# Designing a minibinder against a DUF1934 protein

The target is a DUF1934 domain-containing protein from Paenibacillus.

Target sequence: MHTGGAVPVRIVLESSQEGAAPSMTRHTGLLYNKPKSIFIRYDEQEQQGGESAAVGTTIRWDGQELKLIRRGAVESEQSFVAGRRTGGIYRSALAEFRLETETTYLTVVTPQEALLPIAMEWHYQLWLSGEHAGQFQIRLTLQEE

Starting binder: MFSPLERVLARLIVKAFRRRGTDRPSKSDVWKLLREFYYIFGNPGDYRDTFDRAYRAVQRELRR

Computed backbone of the complex, before any changes:
């Protein structure tokens, strides 16, 4: 089953900052299973004060690196590798700055004989433009739609 | 009173507006940028209380 076709998925993304209650969002998207990596793609529509903005999210997992890419009204790239501090970038109409993440925990659990469900969890320390911003925990689960 | 995250966000937001020549951004402008920055942490989800506190941190930073 390595044709690279898209599989519709339900996505639950949980995010928490150290000591705070977690936030959770739900999305529908696509899972692409490639020979050396998994790609997850979903889109969002943001409205604030009568404005509408689209942001597309791509997550790539290659067995060692989890890469999180956003394109659209917000453009960003973040890389997570267990035990390593990696650099990233944030860009939007009003602001651009560098960020760094030091990944203290990263697991991706996949079934042995099926494509889904998949559970991903990572924890990191974050720097924004050189200033420490705290610790974060992300949990992402994928289930067949 | 403010968390490290709230303080860092406030400094970045004020810096962004000052670079564009604005010392008095509207509440709407600040909230738009806060929502955009939340993509760094995952997704903006349950954001209201956090954004209210971050906005107050922005107001404090603007006075500096």
């Amino acid at each position: 089953m390595h044709t690279g076709g898209a599989v519709p998925v339900r996505i639950v993304l949980e995010s928490s900052q150290e000591g705070a209650a977690p936030s959770m969002t739900r999305h529908t998207g696509l899972l692409y299973n490639k020979p050396k990596s998994i790609f997850i793609r979903y889109d969002e529509q943001e409205q604030q004060g009568g404005e509408s903005a689209a942001v597309g999210t791509t997550i790539r997992w290659d067995g060692q690196e989890l890469k999180l890419i956003r394109r659209g009204a917000v453009e960003s790239e973040q890389s997570f590798v267990a035990g390593r501090r990696t650099g990233g970038i944030y860009r939007s109409a009003l602001a651009e700055f560098r960020l760094e993440t030091e990944t203290t925990y990263l697991t991706v659990v996949t079934p042995q004989e099926a494509l889904l469900p998949i559970a991903m969890e990572w924890h990191y320390q974050l720097w924004l433009s050189g200033e420490h911003a705290g610790q974060f925990q992300i949990r992402l689960t994928l289930q067949e739609e | 009173m403010f968390s490290p995250l709230e303080r860092v966000l406030a400094r970045l937001i004020v810096k962004a507006f000052r670079r564009r020549g604005t010392d008095r951004p509207s509440k709407s402008d600040v909230w738009k940028l806060l929502r955009e920055f939340y993509y760094i942490f995952g997704n903006p989800g349950d954001y209201r209380d956090t954004f209210d506190r971050a906005y107050r941190a922005v107001q404090r930073e603007l006075r500096r």

All structures and effects on binding are computed, so they are plausible estimates rather than measurements.

## The end of helix 2 and its loop

Round 1 makes the mutation F41Y, at the end of helix 2, and predicted binding is essentially unchanged. F41 rests against target L126 and F136, with a backbone hydrogen bond to S15. Tyrosine replaces these with a backbone hydrogen bond to target Q17. The binder shifts, gaining contacts through its P4 and losing some with target L94 and F97, changes that may cancel. The parent sequence, the best design so far, keeps F41.

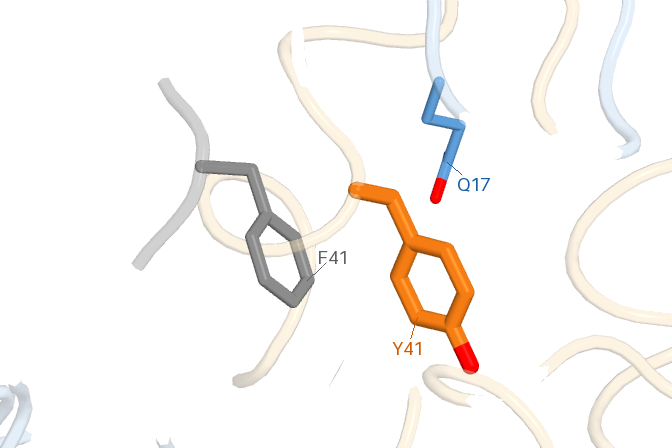
F41Y near target Q17, with the old binder laid onto the new pose, the old side chain gray, the new one orange and target residues blue. Only one of the repeated predictions is pictured each time, with dashes for its possible hydrogen bonds; the discussion ignores those that don't recur across predictions.

Round 2 places G42Y in the following loop, and predicted affinity is lower. Glycine makes a backbone hydrogen bond to target R70; tyrosine makes one to S15 and lies against L68, R70 and I138. However, binder F17, I40 and N43 all lose contacts, suggesting that accommodating the ring costs more than it returns. G42 stays.

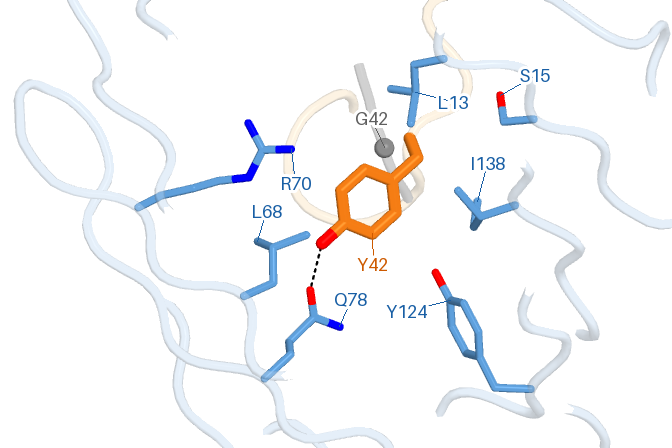
G42Y among target S15, L68, R70 and I138.

## The arginines of helix 1

In round 3, R19Y gives a predicted loss in affinity. Neither side chain touches the target consistently, and binder P4 and L5 actually gain contacts with target A133. The contacts do not explain this result, and the mutation is dropped.

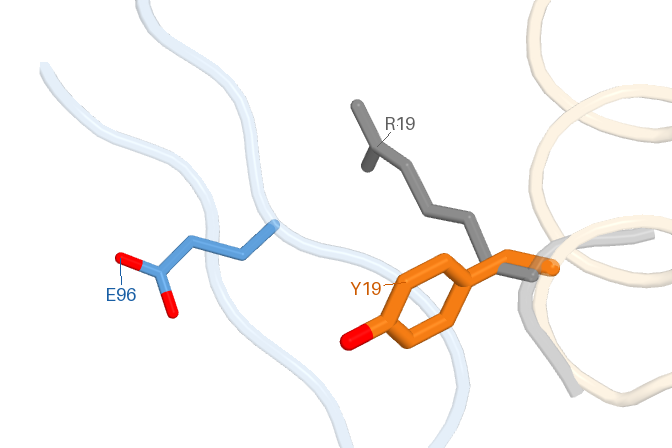
R19Y shown with target E96.

Round 4 tries R11Y, and predicted binding is weaker. R11 forms a salt bridge with target E131, which tyrosine only grazes. Losing the charge pair is the likely cost, although contacts around target L94, A95 and F97 also rearrange. R11 is retained.

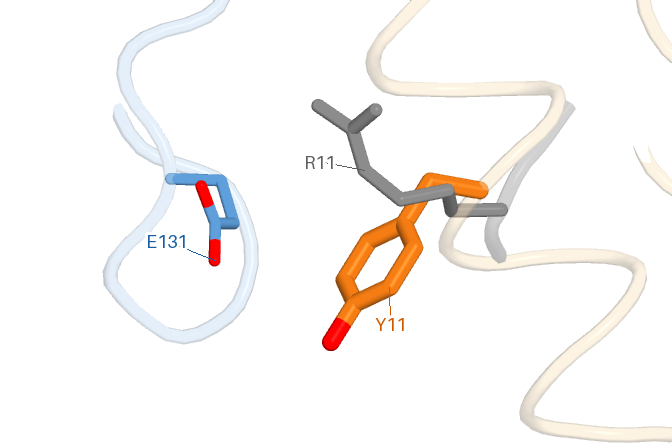
R11Y beside target E131.

## The binding faces of both helices

Round 5 introduces L33F in helix 2, and predicted binding is stronger. Leucine contacts target L94, while the larger phenylalanine reaches both L94 and A95, plausibly covering this nonpolar loop better. Binder K32 also meets target L94, and binder P4 and L5 engage target A133, though binder F37 and Y39 give up some contacts. L33F enters the parent sequence.

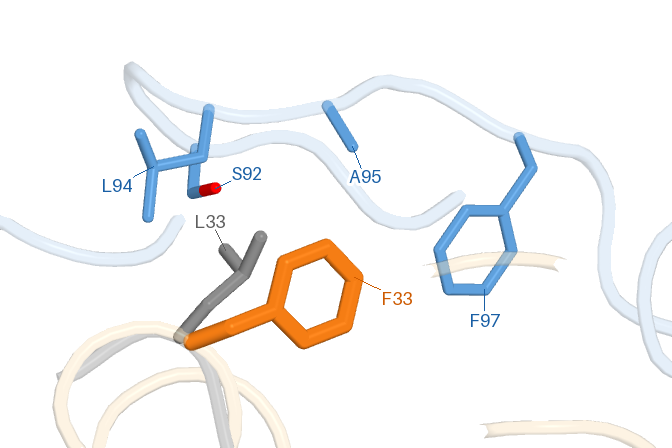
L33F with target S92, L94, A95 and F97.

Round 6 brings Y39R, further along helix 2, and predicted affinity is higher. Tyrosine lies against target E44, V55 and V74, with a backbone hydrogen bond to R70. Arginine keeps the V55 contact, forms a salt bridge with target E46 and hydrogen-bonds to the backbone of A53. A long, positive side chain appears to suit this acidic patch. Binder I40 also settles against target R70, V74 and S76. The parent sequence now carries L33F and Y39R.

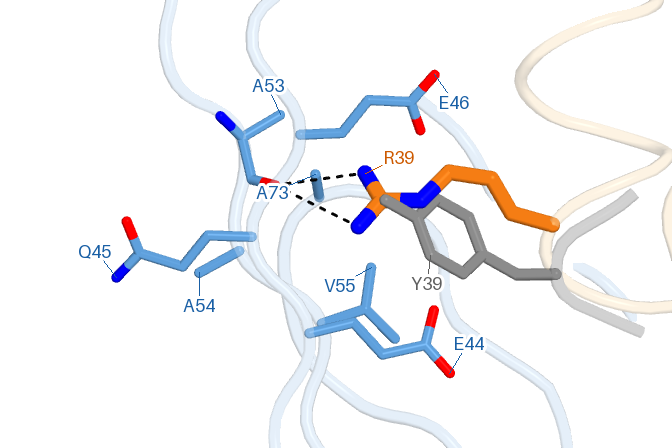
Y39R with target E44, E46, A53 and V55.

In round 7, L12A in helix 1 is expected to reduce affinity. Leucine spans target F97 and L128, but alanine reaches only F97. A methyl group is probably too short to cover this hydrophobic surface, despite new contacts elsewhere. L12 remains.

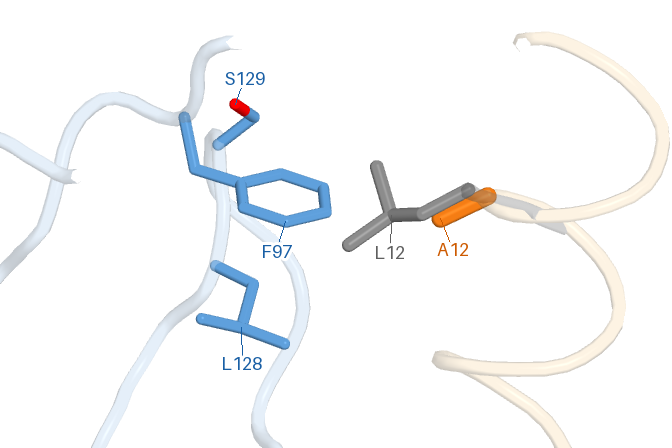
L12A facing target F97, L128 and S129.

Round 8 tests L9F, also in helix 1, and predicted binding is much weaker. Leucine only brushes target L128, and phenylalanine finds no lasting partner. Binder K32 loses target L94, and binder F37 loses its backbone hydrogen bond to target Y90. These changes hardly explain so large an effect; perhaps the ring disturbs the binder's own packing. The mutation is discarded.

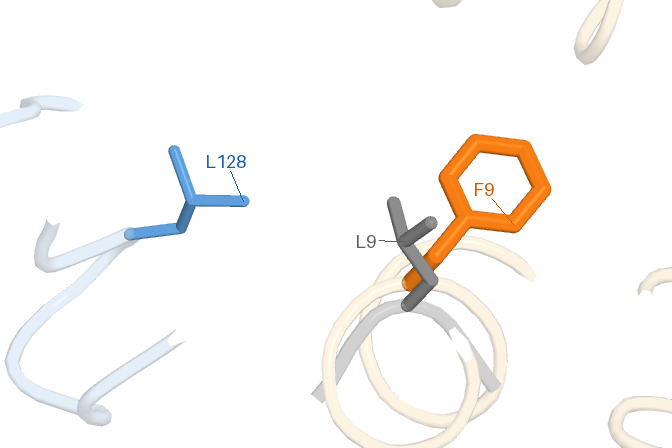
L9F near target L128.

Round 9 makes I40Y in helix 2, and predicted binding is reduced. Isoleucine sits among target R70, V74, S76 and Y90. Tyrosine adds a hydrogen bond to target E46 but gives up the S76 contact and a backbone hydrogen bond to R70. The longer ring may fit this site less well than a compact side chain, and I40 is kept.

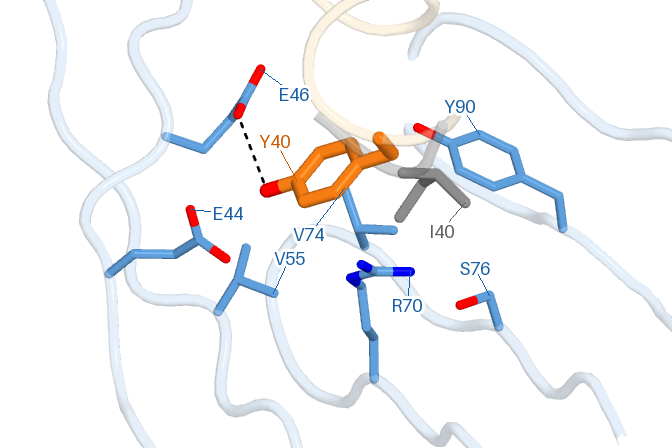
I40Y among target E46, R70, V74, S76 and Y90.

In round 10, E36I in helix 2 brings a large predicted loss in affinity. Glutamate touches target V74 and hydrogen-bonds to S92. Isoleucine retains only the V74 contact, and the backbone hydrogen bond between binder F37 and target Y90 disappears. Either the missing bonds or the branched, nonpolar side chain could be responsible. The parent sequence stands.

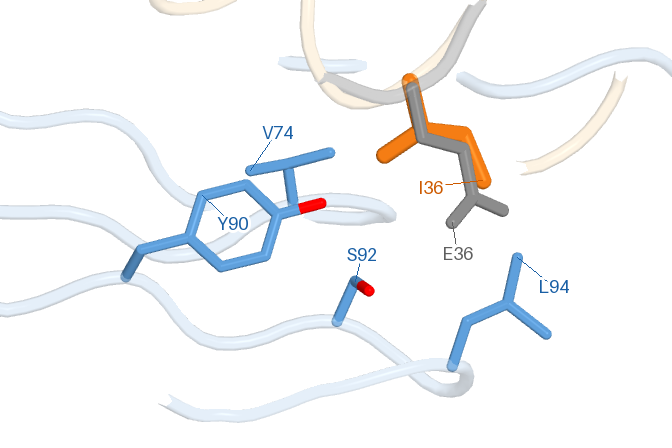
E36I with target V74, Y90, S92 and L94.

Round 11 returns to helix 1 with L12V, and predicted affinity falls. Like alanine, valine keeps leucine's contact with target F97 but misses L128. Together, the two mutations suggest that this position needs reach as well as hydrophobicity. Leucine stays.

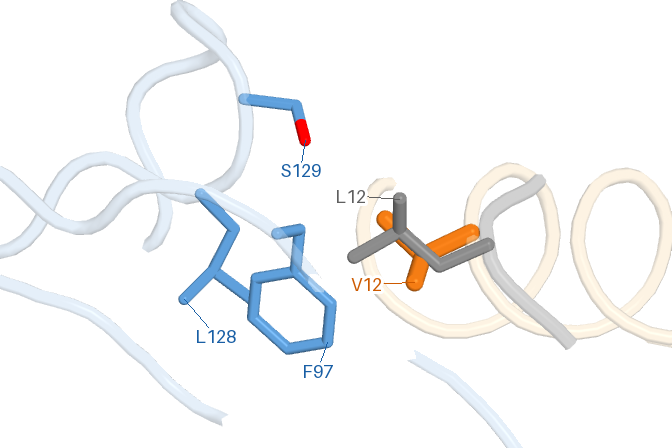
L12V facing target F97, L128 and S129.

## Helix 2 from E36 to Y38

Round 12 tries E36D, leaving predicted binding about the same. Aspartate touches target V74 and S92 without glutamate's hydrogen bond to S92. That bond therefore seems dispensable, and its loss alone is unlikely to explain the isoleucine result. E36D is not carried forward.

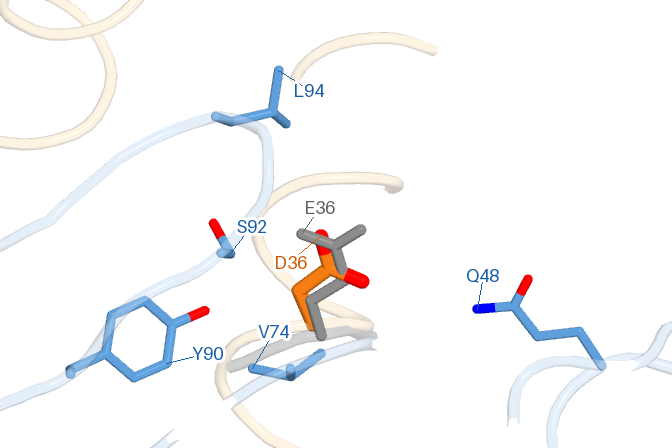
E36D with target Q48, V74, Y90 and S92.

With F37R in round 13, predicted affinity is far lower. F37 lies against target F97 and L128 and makes a backbone hydrogen bond to Y90. The variant cannot be placed reliably on the target, so its contacts are unknown. Burying a charge against this nonpolar surface would presumably be costly. F37 is retained.

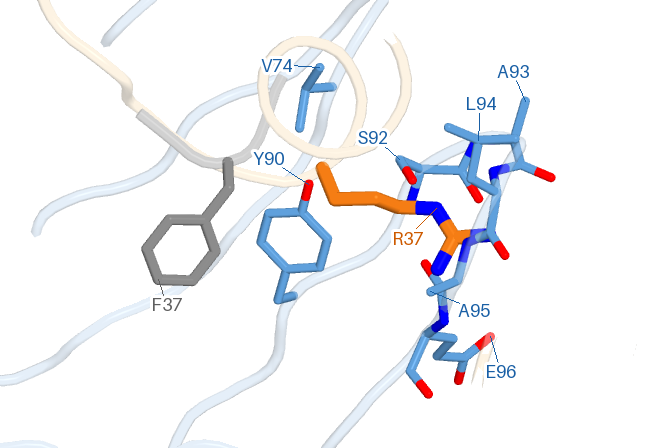
F37R laid onto the earlier design's pose, with target V74, Y90, S92 and L94.

Round 14 introduces E36S, and predicted affinity shows no clear change. Serine only skims target V74, Y90 and S92, lacking glutamate's firmer contact and hydrogen bond. Since glutamate, aspartate and serine fare alike, the position seems to tolerate polar residues of different sizes while disfavoring isoleucine's branched, nonpolar bulk. The parent sequence keeps E36.

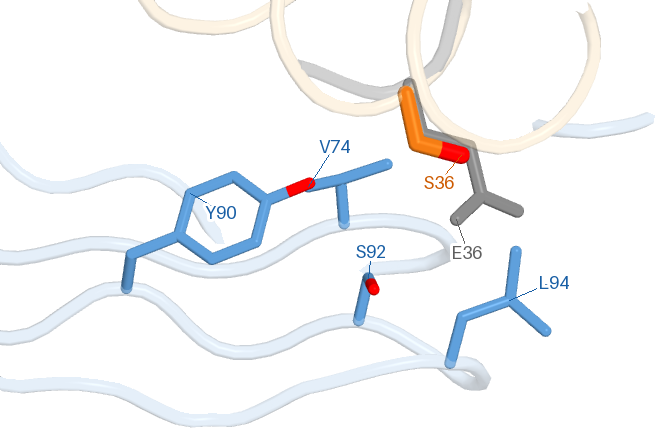
E36S with target V74, Y90, S92 and L94.

In round 15, F37I weakens predicted binding. Isoleucine touches target Y90 and F97 but lacks phenylalanine's contact with L128 and its backbone hydrogen bond to Y90. Binder F17 and K32 also lose target L94. The penalty is milder than with arginine, suggesting that nonpolar character helps and the ring's reach helps further. F37 stays.

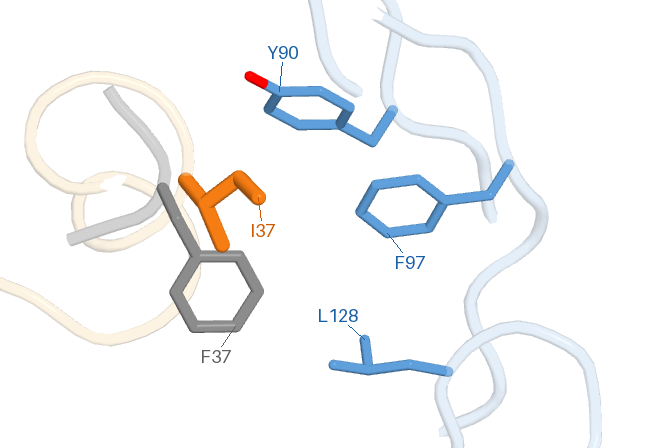
F37I against target Y90, F97 and L128.

Round 16 makes Y38P, and predicted binding is sharply reduced. Tyrosine has only a glancing contact with target Q17, and proline has no consistent one. Yet the binder shifts, and its F17, R20 and K32 all lose target L94. Proline lacks the amide hydrogen needed for helical hydrogen bonding, so it probably distorts helix 2. The mutation is set aside.

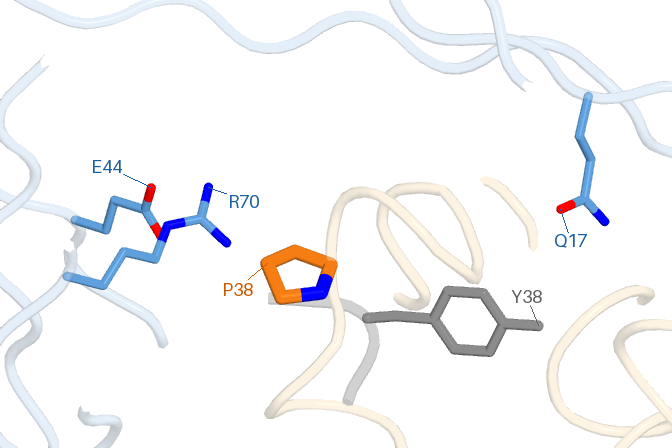
Y38P with target Q17, E44 and R70.

## The start of helix 1

Round 17 tests L5W, and predicted affinity is lower. Leucine contacts target A133, while tryptophan also reaches Q17 and L128. Meanwhile, binder P4 loses target A133 and binder V8 loses target L128, so the large ring may be displacing its neighbors. L5 is kept.

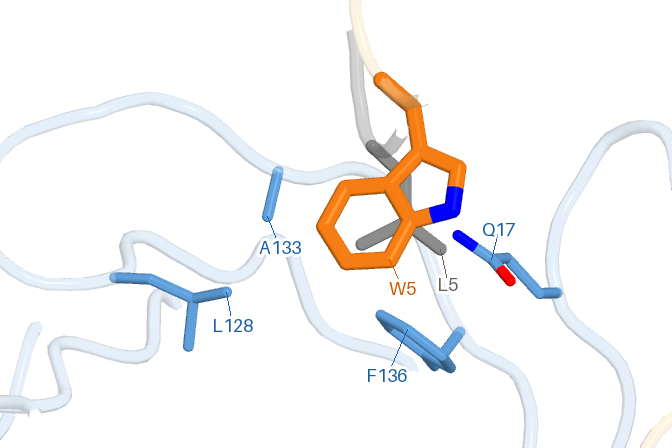
L5W among target Q17, L128, A133 and F136.

## The whole interface

The best design carries L33F and Y39R, and its predicted binding is much stronger than that of the starting binder. Its interface is modelled with confidence.

Final binder: MFSPLERVLARLIVKAFRRRGTDRPSKSDVWKFLREFYRIFGNPGDYRDTFDRAYRAVQRELRR

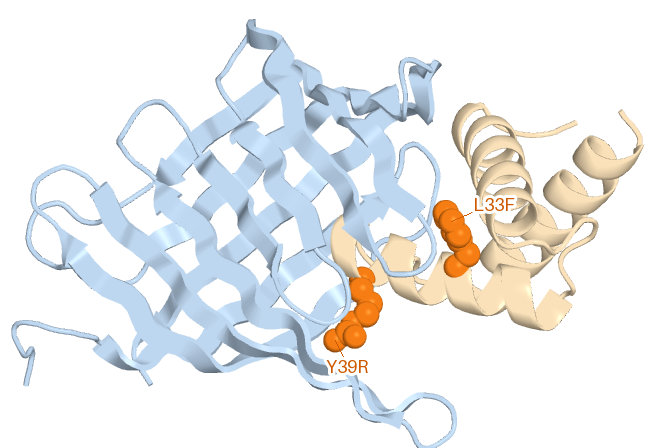
The final complex, with the target pale blue, the binder pale orange and the side chains changed by L33F and Y39R as orange spheres.

The predictions favor a binder that covers the target's hydrophobic surface with well-sized side chains. Binder L12 and F37 each bridge target F97 and L128, and smaller replacements fall short. Phenylalanine at binder position 33 covers target L94 and A95, with binder F17, R20 and K32 also gathered around L94. Compact I40 fits beside target V74 and Y90, while binder F41 meets target L99 and L126.

Among the polar contacts, the predictions favor arginine at binder positions 11 and 39, opposite target E131 and E46 respectively. Binder position 36 accepts glutamate, aspartate or serine.

They disfavor arginine at binder position 37, isoleucine at 36, and the larger aromatic residues tried at 5, 9, 40 and 42. They also favor keeping binder R19 and avoiding proline at position 38, even though both positions make little or no direct contact with the target.